# Fitting an antibody to a surface of mixed charge

This site on a bacterial HTH cro/C1-type domain-containing protein posed a problem of mixed chemistry. Basic, acidic and hydrophobic side chains lay close together, so a group suited to one could be repelled by its neighbour. All structures and binding effects described here were computed, not measured.

Target: MANKVKLIPFSQIEKRWMKNPEFRRIIKEREPYFNVVRQLVKERIKQKRTQEYMAKKTGLRQEAISAMESLRREPQLSTLYKYATALGVKVLKLS

Starting antibody Fv: VH: QVQLQESGGGLVNLGGSMTLSCVASGFTFSEYAMSWVRQTPEKTLELVAAINYDGSKTYYPDTLKGRVTISRDNAKKTLYLQMSSLNFEDTALYYCARYRSFRGPLSYWGQGTTVTVSS VL: DIELTQSPPSLPVSLGDQVSISCRSSQSLLDSNWMNDLHWYLQKPGQSPKLVIYKSKILLSGVPDRFSGSGSGTDFTLKISRVAAEDLGLYFCSQSSSPLLTFGSGTKLEIK

The two are predicted to dock like this:
């Protein structure tokens, strides 16, 4: 599995890759957003940021932050982008 | 808006054969796996058959293999189920259903078409 | 085949009650993404089944927050914190670990 993980600049995901039929098929098959959410929550905890801080920085309600982090609701790509940006995360592993 | 319209049900004699059809609209039919699921009079749900997006792979429960065939025509956006050697246990409401992706769950279901097997 | 044992078969309730529905799988439904291939459907009277919970815990769009799903591996629970009239009907769990999808036997949520 090492070295087969594709690194994608987070800012490019919606603009380039979601318009690509092959990338869209990969997203449907692998559902990498589960692992992306886990990586981002781990990073928030590492930086000792609260969910309240994330809500303020992203402009999202704290309930939306909590629902995304627990995977109670499927996050939109725009929500993931705002969350990652608030933590300074620019590159994500898709596996 | 995703729509699935089943047809071809009705009364059929014990040992007979029939073909069900399902016309799809509101989505790119050729990008999704599809299935037939039946609901018995006791309200039990049972997968009858499944087919991947291009028709190259089909799946049947062991109890139905040999007398059920699923197929699709992507140009006509139509799913088919052929059944033969019908018995009383085949009496059910038959749903056409679309997978969320290439695997379940089933995210959209039609309204169903009733098959009744009589002697 | 993966067998799903669903209980109870019937749940008579009053509106506003908290309820739980159990689903037990004959084998683990944990996938490679550490999510469970267990889903919940609601079939309202006279309607087709509709997906309400995806991967054991993810609420579908339009499903109210009074619904929740939990569990992992082989044991799963759907909860409704305050039952409303629109929640009545027949609930099924289903697994997608195998291409041969299977379903629980159903739980009828109905007024006492």

H: and L: mark the binder's heavy and light chains, each numbered sequentially; target residues carry no prefix. Every round modified the reference, the best design so far, which was initially the starting Fv.

## The light chain beside E31 and F34

Round 1 combined L:Y54N, L:K57Y and L:I58N. The framework tyrosine had hydrogen-bonded to E31. In CDR-L2, the lysine had met L71 and the S70 backbone, and the isoleucine F34, R73 and E74. The predicted interaction suffered greatly. No reliable pose emerged, so lost polar and hydrophobic contacts were only a possible cause.

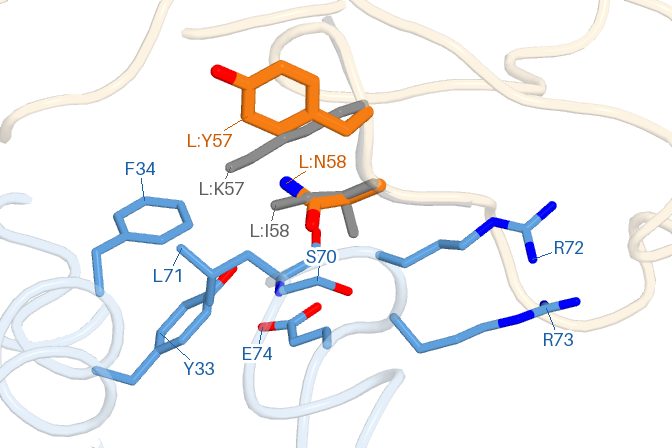
L:I58N and L:K57Y overlaid on the reference pose near F34, S70 and L71, with old side chains gray, new ones orange and target residues blue. Dashes in these pictures mark polar contacts in a single prediction; the text goes by what most predictions agree on, which may be fewer bonds.

Round 2 made H:Y53F, L:Y54S and L:L59R. The originals had respectively grazed R25, bonded to E31, and lain against R72 and R73. In this variant, the modelled interaction was greatly weakened. Its placement was uncertain, but an arginine beside two target arginines may have been repelled.

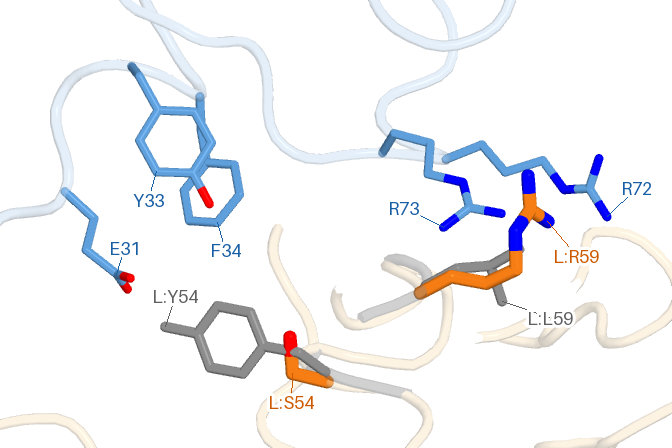
L:L59R and L:Y54S overlaid on the reference pose near E31, R72 and R73.

## The loops around the target's helical face

Round 3 tried H:F102Y, L:N33D and L:I58F. H:F102 in CDR-H3 had touched E29; L:N33 in CDR-L1 had hydrogen-bonded to R30 and R38 and, like L:I58, touched F34. With these in place, predicted binding fell sharply. No dependable geometry remained to explain why.

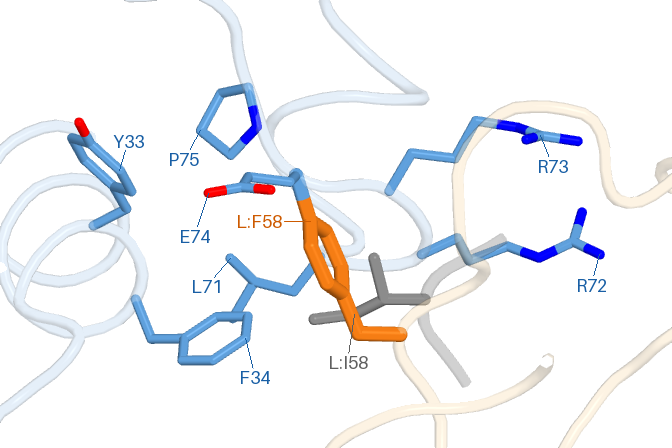
L:I58F beside F34, R73 and E74.

Round 4 introduced L:N33Y and L:M35S, at residues that had rested against F34, and L:L59Q beside R72 and R73. The computed interaction suffered badly. The pose was unresolved, though serine probably could not replace methionine's cover over F34 and L71.

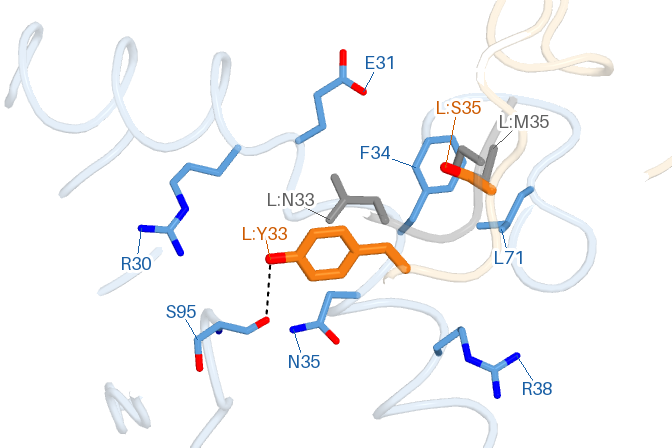
L:N33Y and L:M35S beside F34, R38 and L71.

Round 5 changed the E29 contact with H:F102K and the F34 contacts with L:N33Q and L:I58Q. The predicted interaction was severely weakened, leaving no credible pose. Lost hydrophobic surface may have outweighed any attraction between lysine and E29.

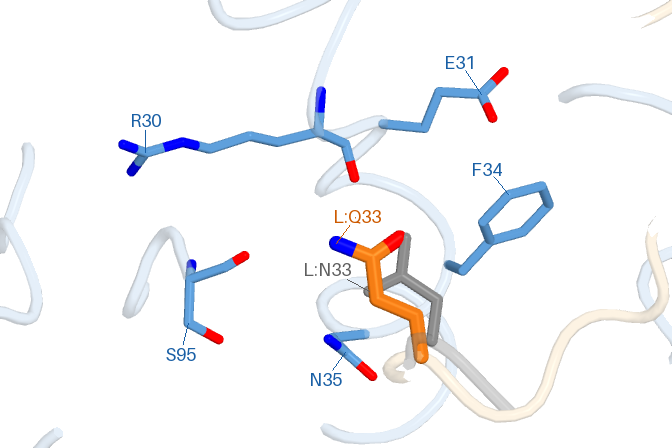
L:N33Q overlaid on the reference pose near R30, F34 and N35.

Round 6 joined H:Y32R, where tyrosine had brushed K28, to L:K57Y and L:I58V, whose originals had touched L71 and F34 respectively. Modelled binding fell steeply. Without a settled pose, repulsion from K28 and poorer packing remained conjectures.

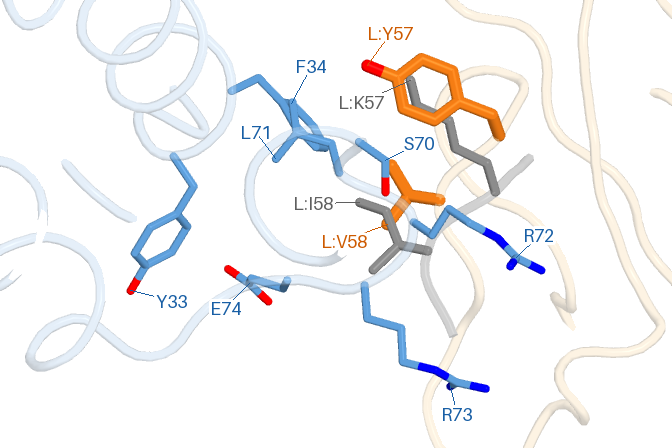
L:I58V and L:K57Y beside F34, S70 and L71.

Round 7 made H:F102E beside E29, plus L:N33D and L:W34D, where the backbone had bonded to R38. The predicted interaction suffered heavily. The binder could not be placed reliably; the added acids may have been unwelcome near E29 and E31.

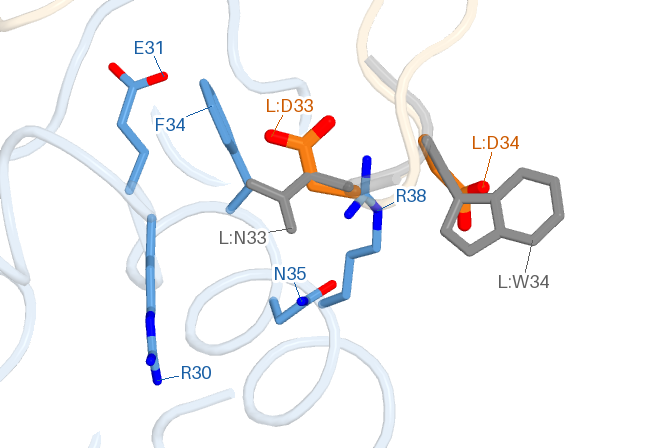
L:N33D and L:W34D overlaid on the reference pose near E31, F34 and R38.

## E31, E74 and the adjoining loop

Round 8 combined H:R100K, H:S101G and L:Y54S. The old residues had respectively formed a salt bridge with E74, touched K28 and hydrogen-bonded to E31. In this variant, the computed interaction was much weakened. No trustworthy pose resulted, but poorer pairing with the glutamates was a plausible cause.

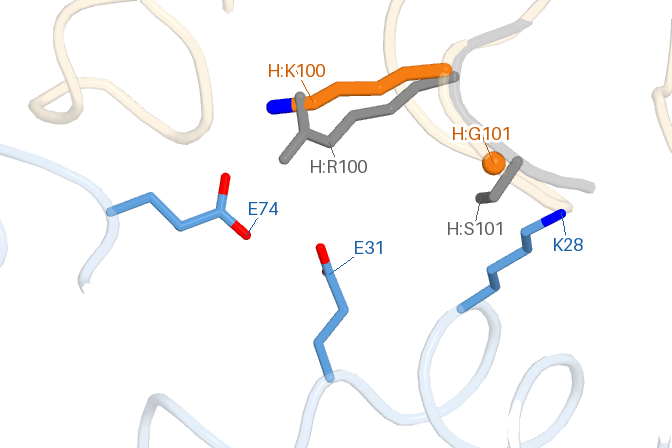
H:R100K and H:S101G overlaid on the reference pose near K28, E31 and E74.

Round 9 combined L:Y54R, L:I58L and L:L59I. Tyrosine had bonded to E31, isoleucine had touched F34, R73 and E74, and leucine had lain along R72 and R73. With these in place, predicted binding rose, and the variant became the reference.

L:R54 formed salt bridges with E31 and E74. L:L58 touched F34, L71 and R73, while L:I59 kept the backbone pairing with R72 and added a backbone hydrogen bond to R73. Elsewhere, H:R100 bonded to the K28 backbone and H:R103 paired with E29, although L:M35 left L71. Arginine's broad, positive tip probably suited the neighbouring acids, but its contribution was not isolated.

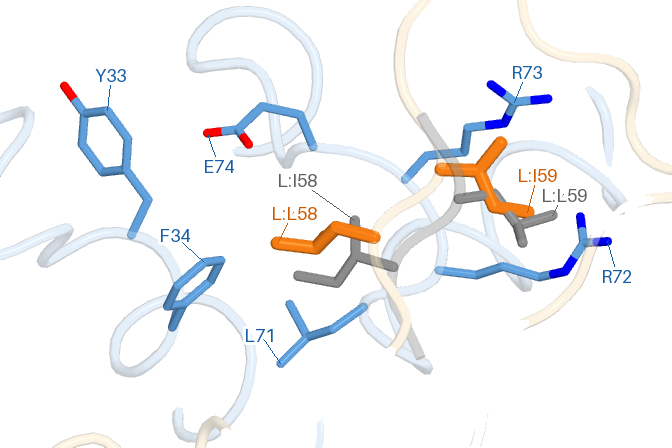
L:I58L and L:L59I beside F34, L71, R72 and R73.

Round 10 made L:R54S, L:K55Q and L:I59R. The originals had respectively bridged the glutamates, skimmed E31, and followed R72 and R73. The modelled interaction suffered greatly. The pose was uncertain, but moving positive charge from an acidic neighbourhood to a basic one offered a likely explanation.

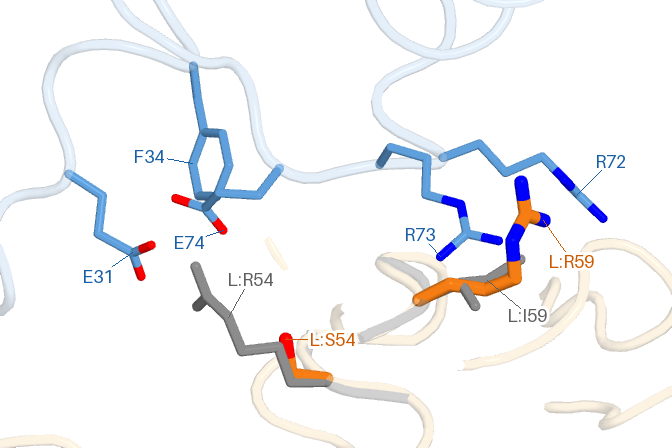
L:I59R and L:R54S overlaid on the reference pose near E31, R72, R73 and E74.

Round 11 tried H:S101G, L:L58M and L:S61Y. H:S101 had touched K28, L:L58 had met F34, L71 and R73, and L:S61 had grazed R73. In this variant, the predicted interaction was strengthened, and all three changes entered the reference.

L:M58 lay against F34 and E74, whereas H:G101 made no lasting contact and L:Y61 only grazed R73. H:Y32 now met K28, L:M35 regained L71 and L:K55 reached F34; H:F102 lost R25 and H:R103 lost E29. Flexible methionine or glycine may have let neighbouring residues settle closer.

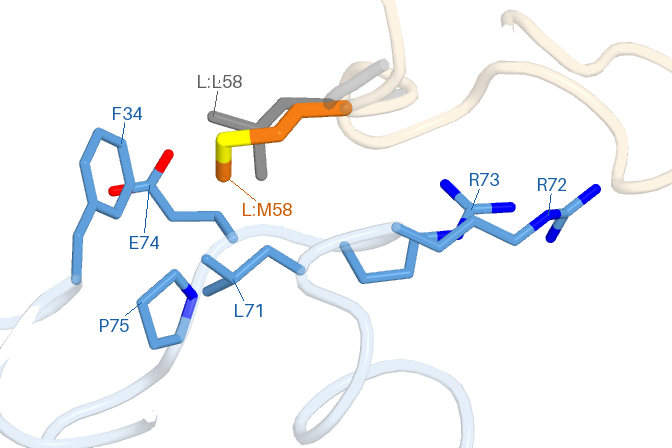
L:L58M beside F34, L71 and E74.

## The heavy chain beside R24, R25 and K28

Round 12 introduced H:E31R, L:K55H and L:K57R. The glutamate had paired with R24, L:K55 had touched F34, and L:K57 had met S70 and L71. Predicted binding fell sharply. H:R31 sat near the like-charged R25, and both new light-chain residues made only glancing contacts. Trading a salt bridge for repulsion probably contributed.

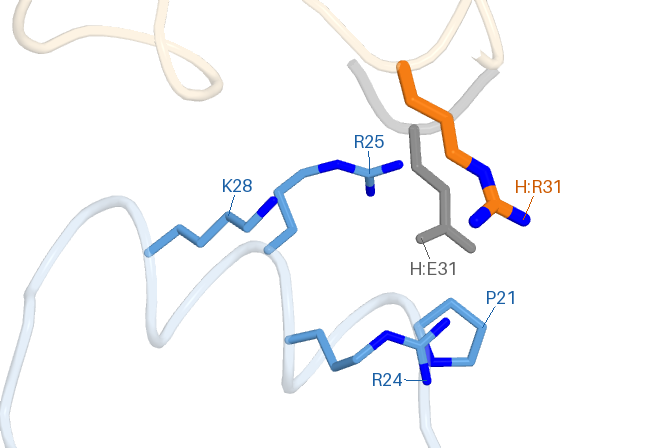
H:E31R beside R24, R25 and K28.

Round 13 made H:Y32R, H:Y53F and L:Y61Q. These tyrosines had respectively hydrogen-bonded to K28, rested against R25 and brushed R73. The computed interaction was essentially unaffected, and the reference stayed. H:F53 retained R25, suggesting the hydroxyl was dispensable, and L:Q61 remained peripheral. H:R32 touched K28 despite their like charges, a cost perhaps offset by new bonds from H:R103 to E29 and L:N33 to N35.

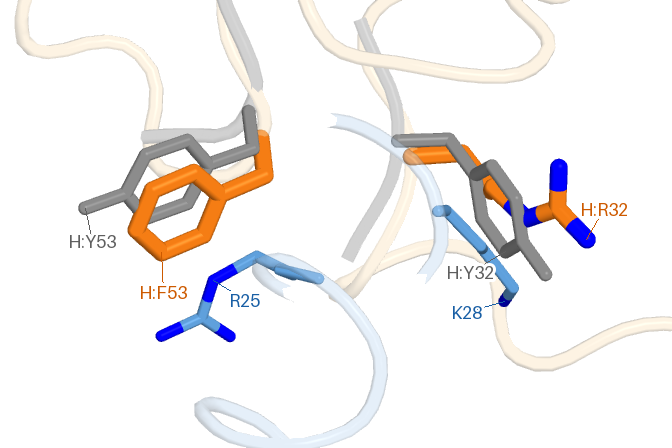
H:Y32R and H:Y53F beside R25 and K28.

## The surroundings of F34

Round 14 combined H:Y32W, L:M58E and L:L60G. Tyrosine had bonded to K28, methionine had touched F34 and E74, and leucine's backbone had bonded to R73. The modelled interaction was greatly weakened. No clear pose formed, but glutamate seemed a poor partner for an aromatic ring and another acid.

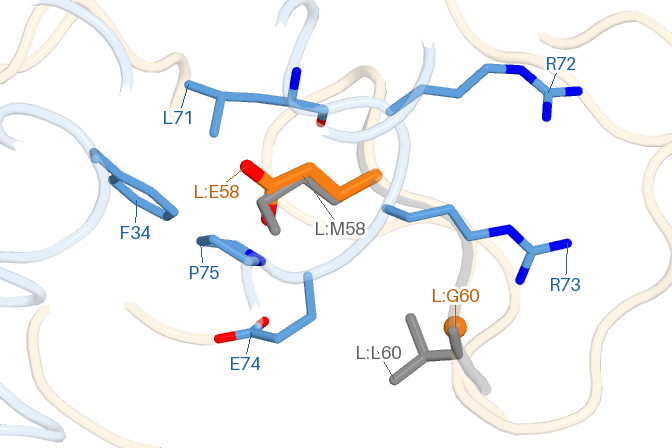
L:M58E and L:L60G overlaid on the reference pose near F34, R73 and E74.

Round 15 tried H:E31D at the R24 salt bridge, L:R54Y at the E31 and E74 bridges, and L:M58V at the F34 and E74 contact. With these in place, predicted binding fell. H:D31 kept its bridge, L:Y54 hydrogen-bonded to E31 and touched F34, and L:V58 met R73 and E74 but missed F34. Lost charge pairing and shorter reach probably mattered.

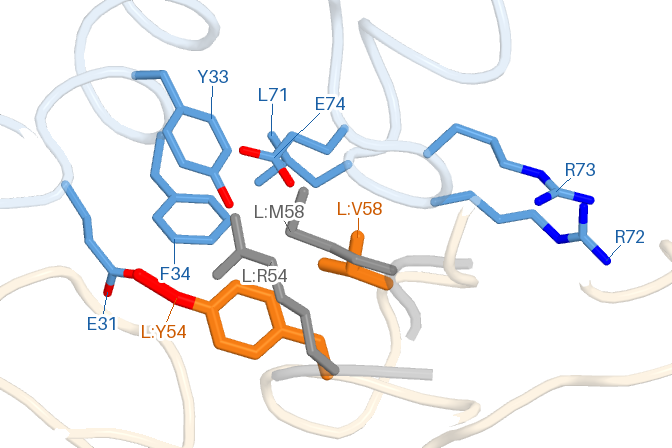
L:M58V and L:R54Y beside E31, F34 and E74.

Round 16 made L:N33K, L:W34G and L:R54Y. Asparagine had bonded to R30 and R38, tryptophan had skimmed R38, and arginine had bridged the glutamates. The predicted interaction suffered severely, with no reliable pose. Since L:Y54 had allowed a pose before, the CDR-L1 changes probably added to the damage.

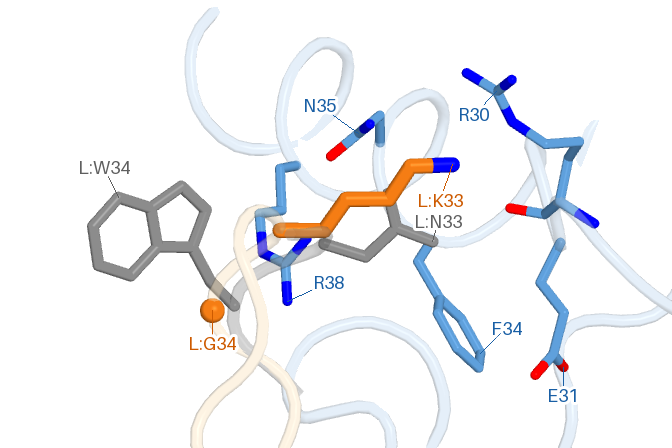
L:N33K and L:W34G overlaid on the reference pose near R30, F34 and R38.

Round 17 combined L:N33L, L:R54H and L:Y61H. The originals had respectively bonded to R30 and R38, paired with E31 and E74, and grazed R73. The computed interaction was weakened. L:L33 kept only its backbone bond to R38, both histidines made marginal contacts, and H:R100 lost E31. New contacts from H:F102 and H:R103 apparently could not compensate.

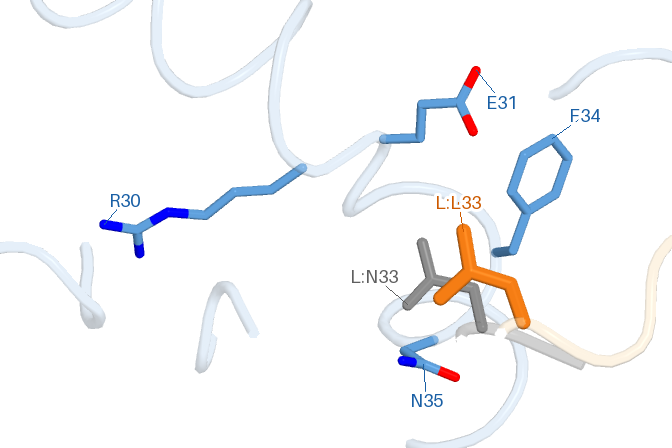
L:N33L beside R30, F34 and N35.

## The whole interface

The best design came from round 11 and carried H:S101G, L:Y54R, L:I58M, L:L59I and L:S61Y relative to the start. It was predicted to bind better than the starting Fv, with moderate confidence in its interface.

Final design: VH: QVQLQESGGGLVNLGGSMTLSCVASGFTFSEYAMSWVRQTPEKTLELVAAINYDGSKTYYPDTLKGRVTISRDNAKKTLYLQMSSLNFEDTALYYCARYRGFRGPLSYWGQGTTVTVSS VL: DIELTQSPPSLPVSLGDQVSISCRSSQSLLDSNWMNDLHWYLQKPGQSPKLVIRKSKMILYGVPDRFSGSGSGTDFTLKISRVAAEDLGLYFCSQSSSPLLTFGSGTKLEIK

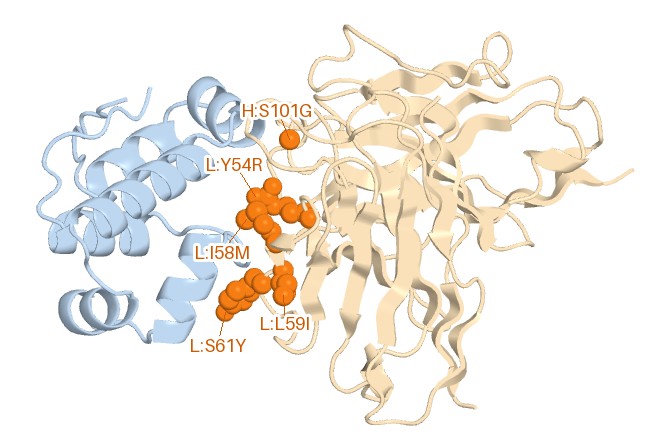
The final complex, with the target pale blue, the binder pale orange and side chains that differ from the start as orange spheres.

The predictions favored matching charge locally: L:R54 and H:R100 against E31 and E74, an acid at H:31 against R24, and L:D65 against R72 and R73. They also favored leucine or methionine at L:58, reaching F34 alongside L:M35, and an aliphatic residue at L:59 with its backbone paired to R72. The best design retained the hydrogen bonds from L:N33 and L:K57 to the target backbone, and H:F102 against E29.

Designs fared worse in the predictions when they carried arginine at H:31 or L:59, polar residues at L:58, replacements for L:N33, or substitutes for L:R54. Because changes always came in groups, each preference remained an inference.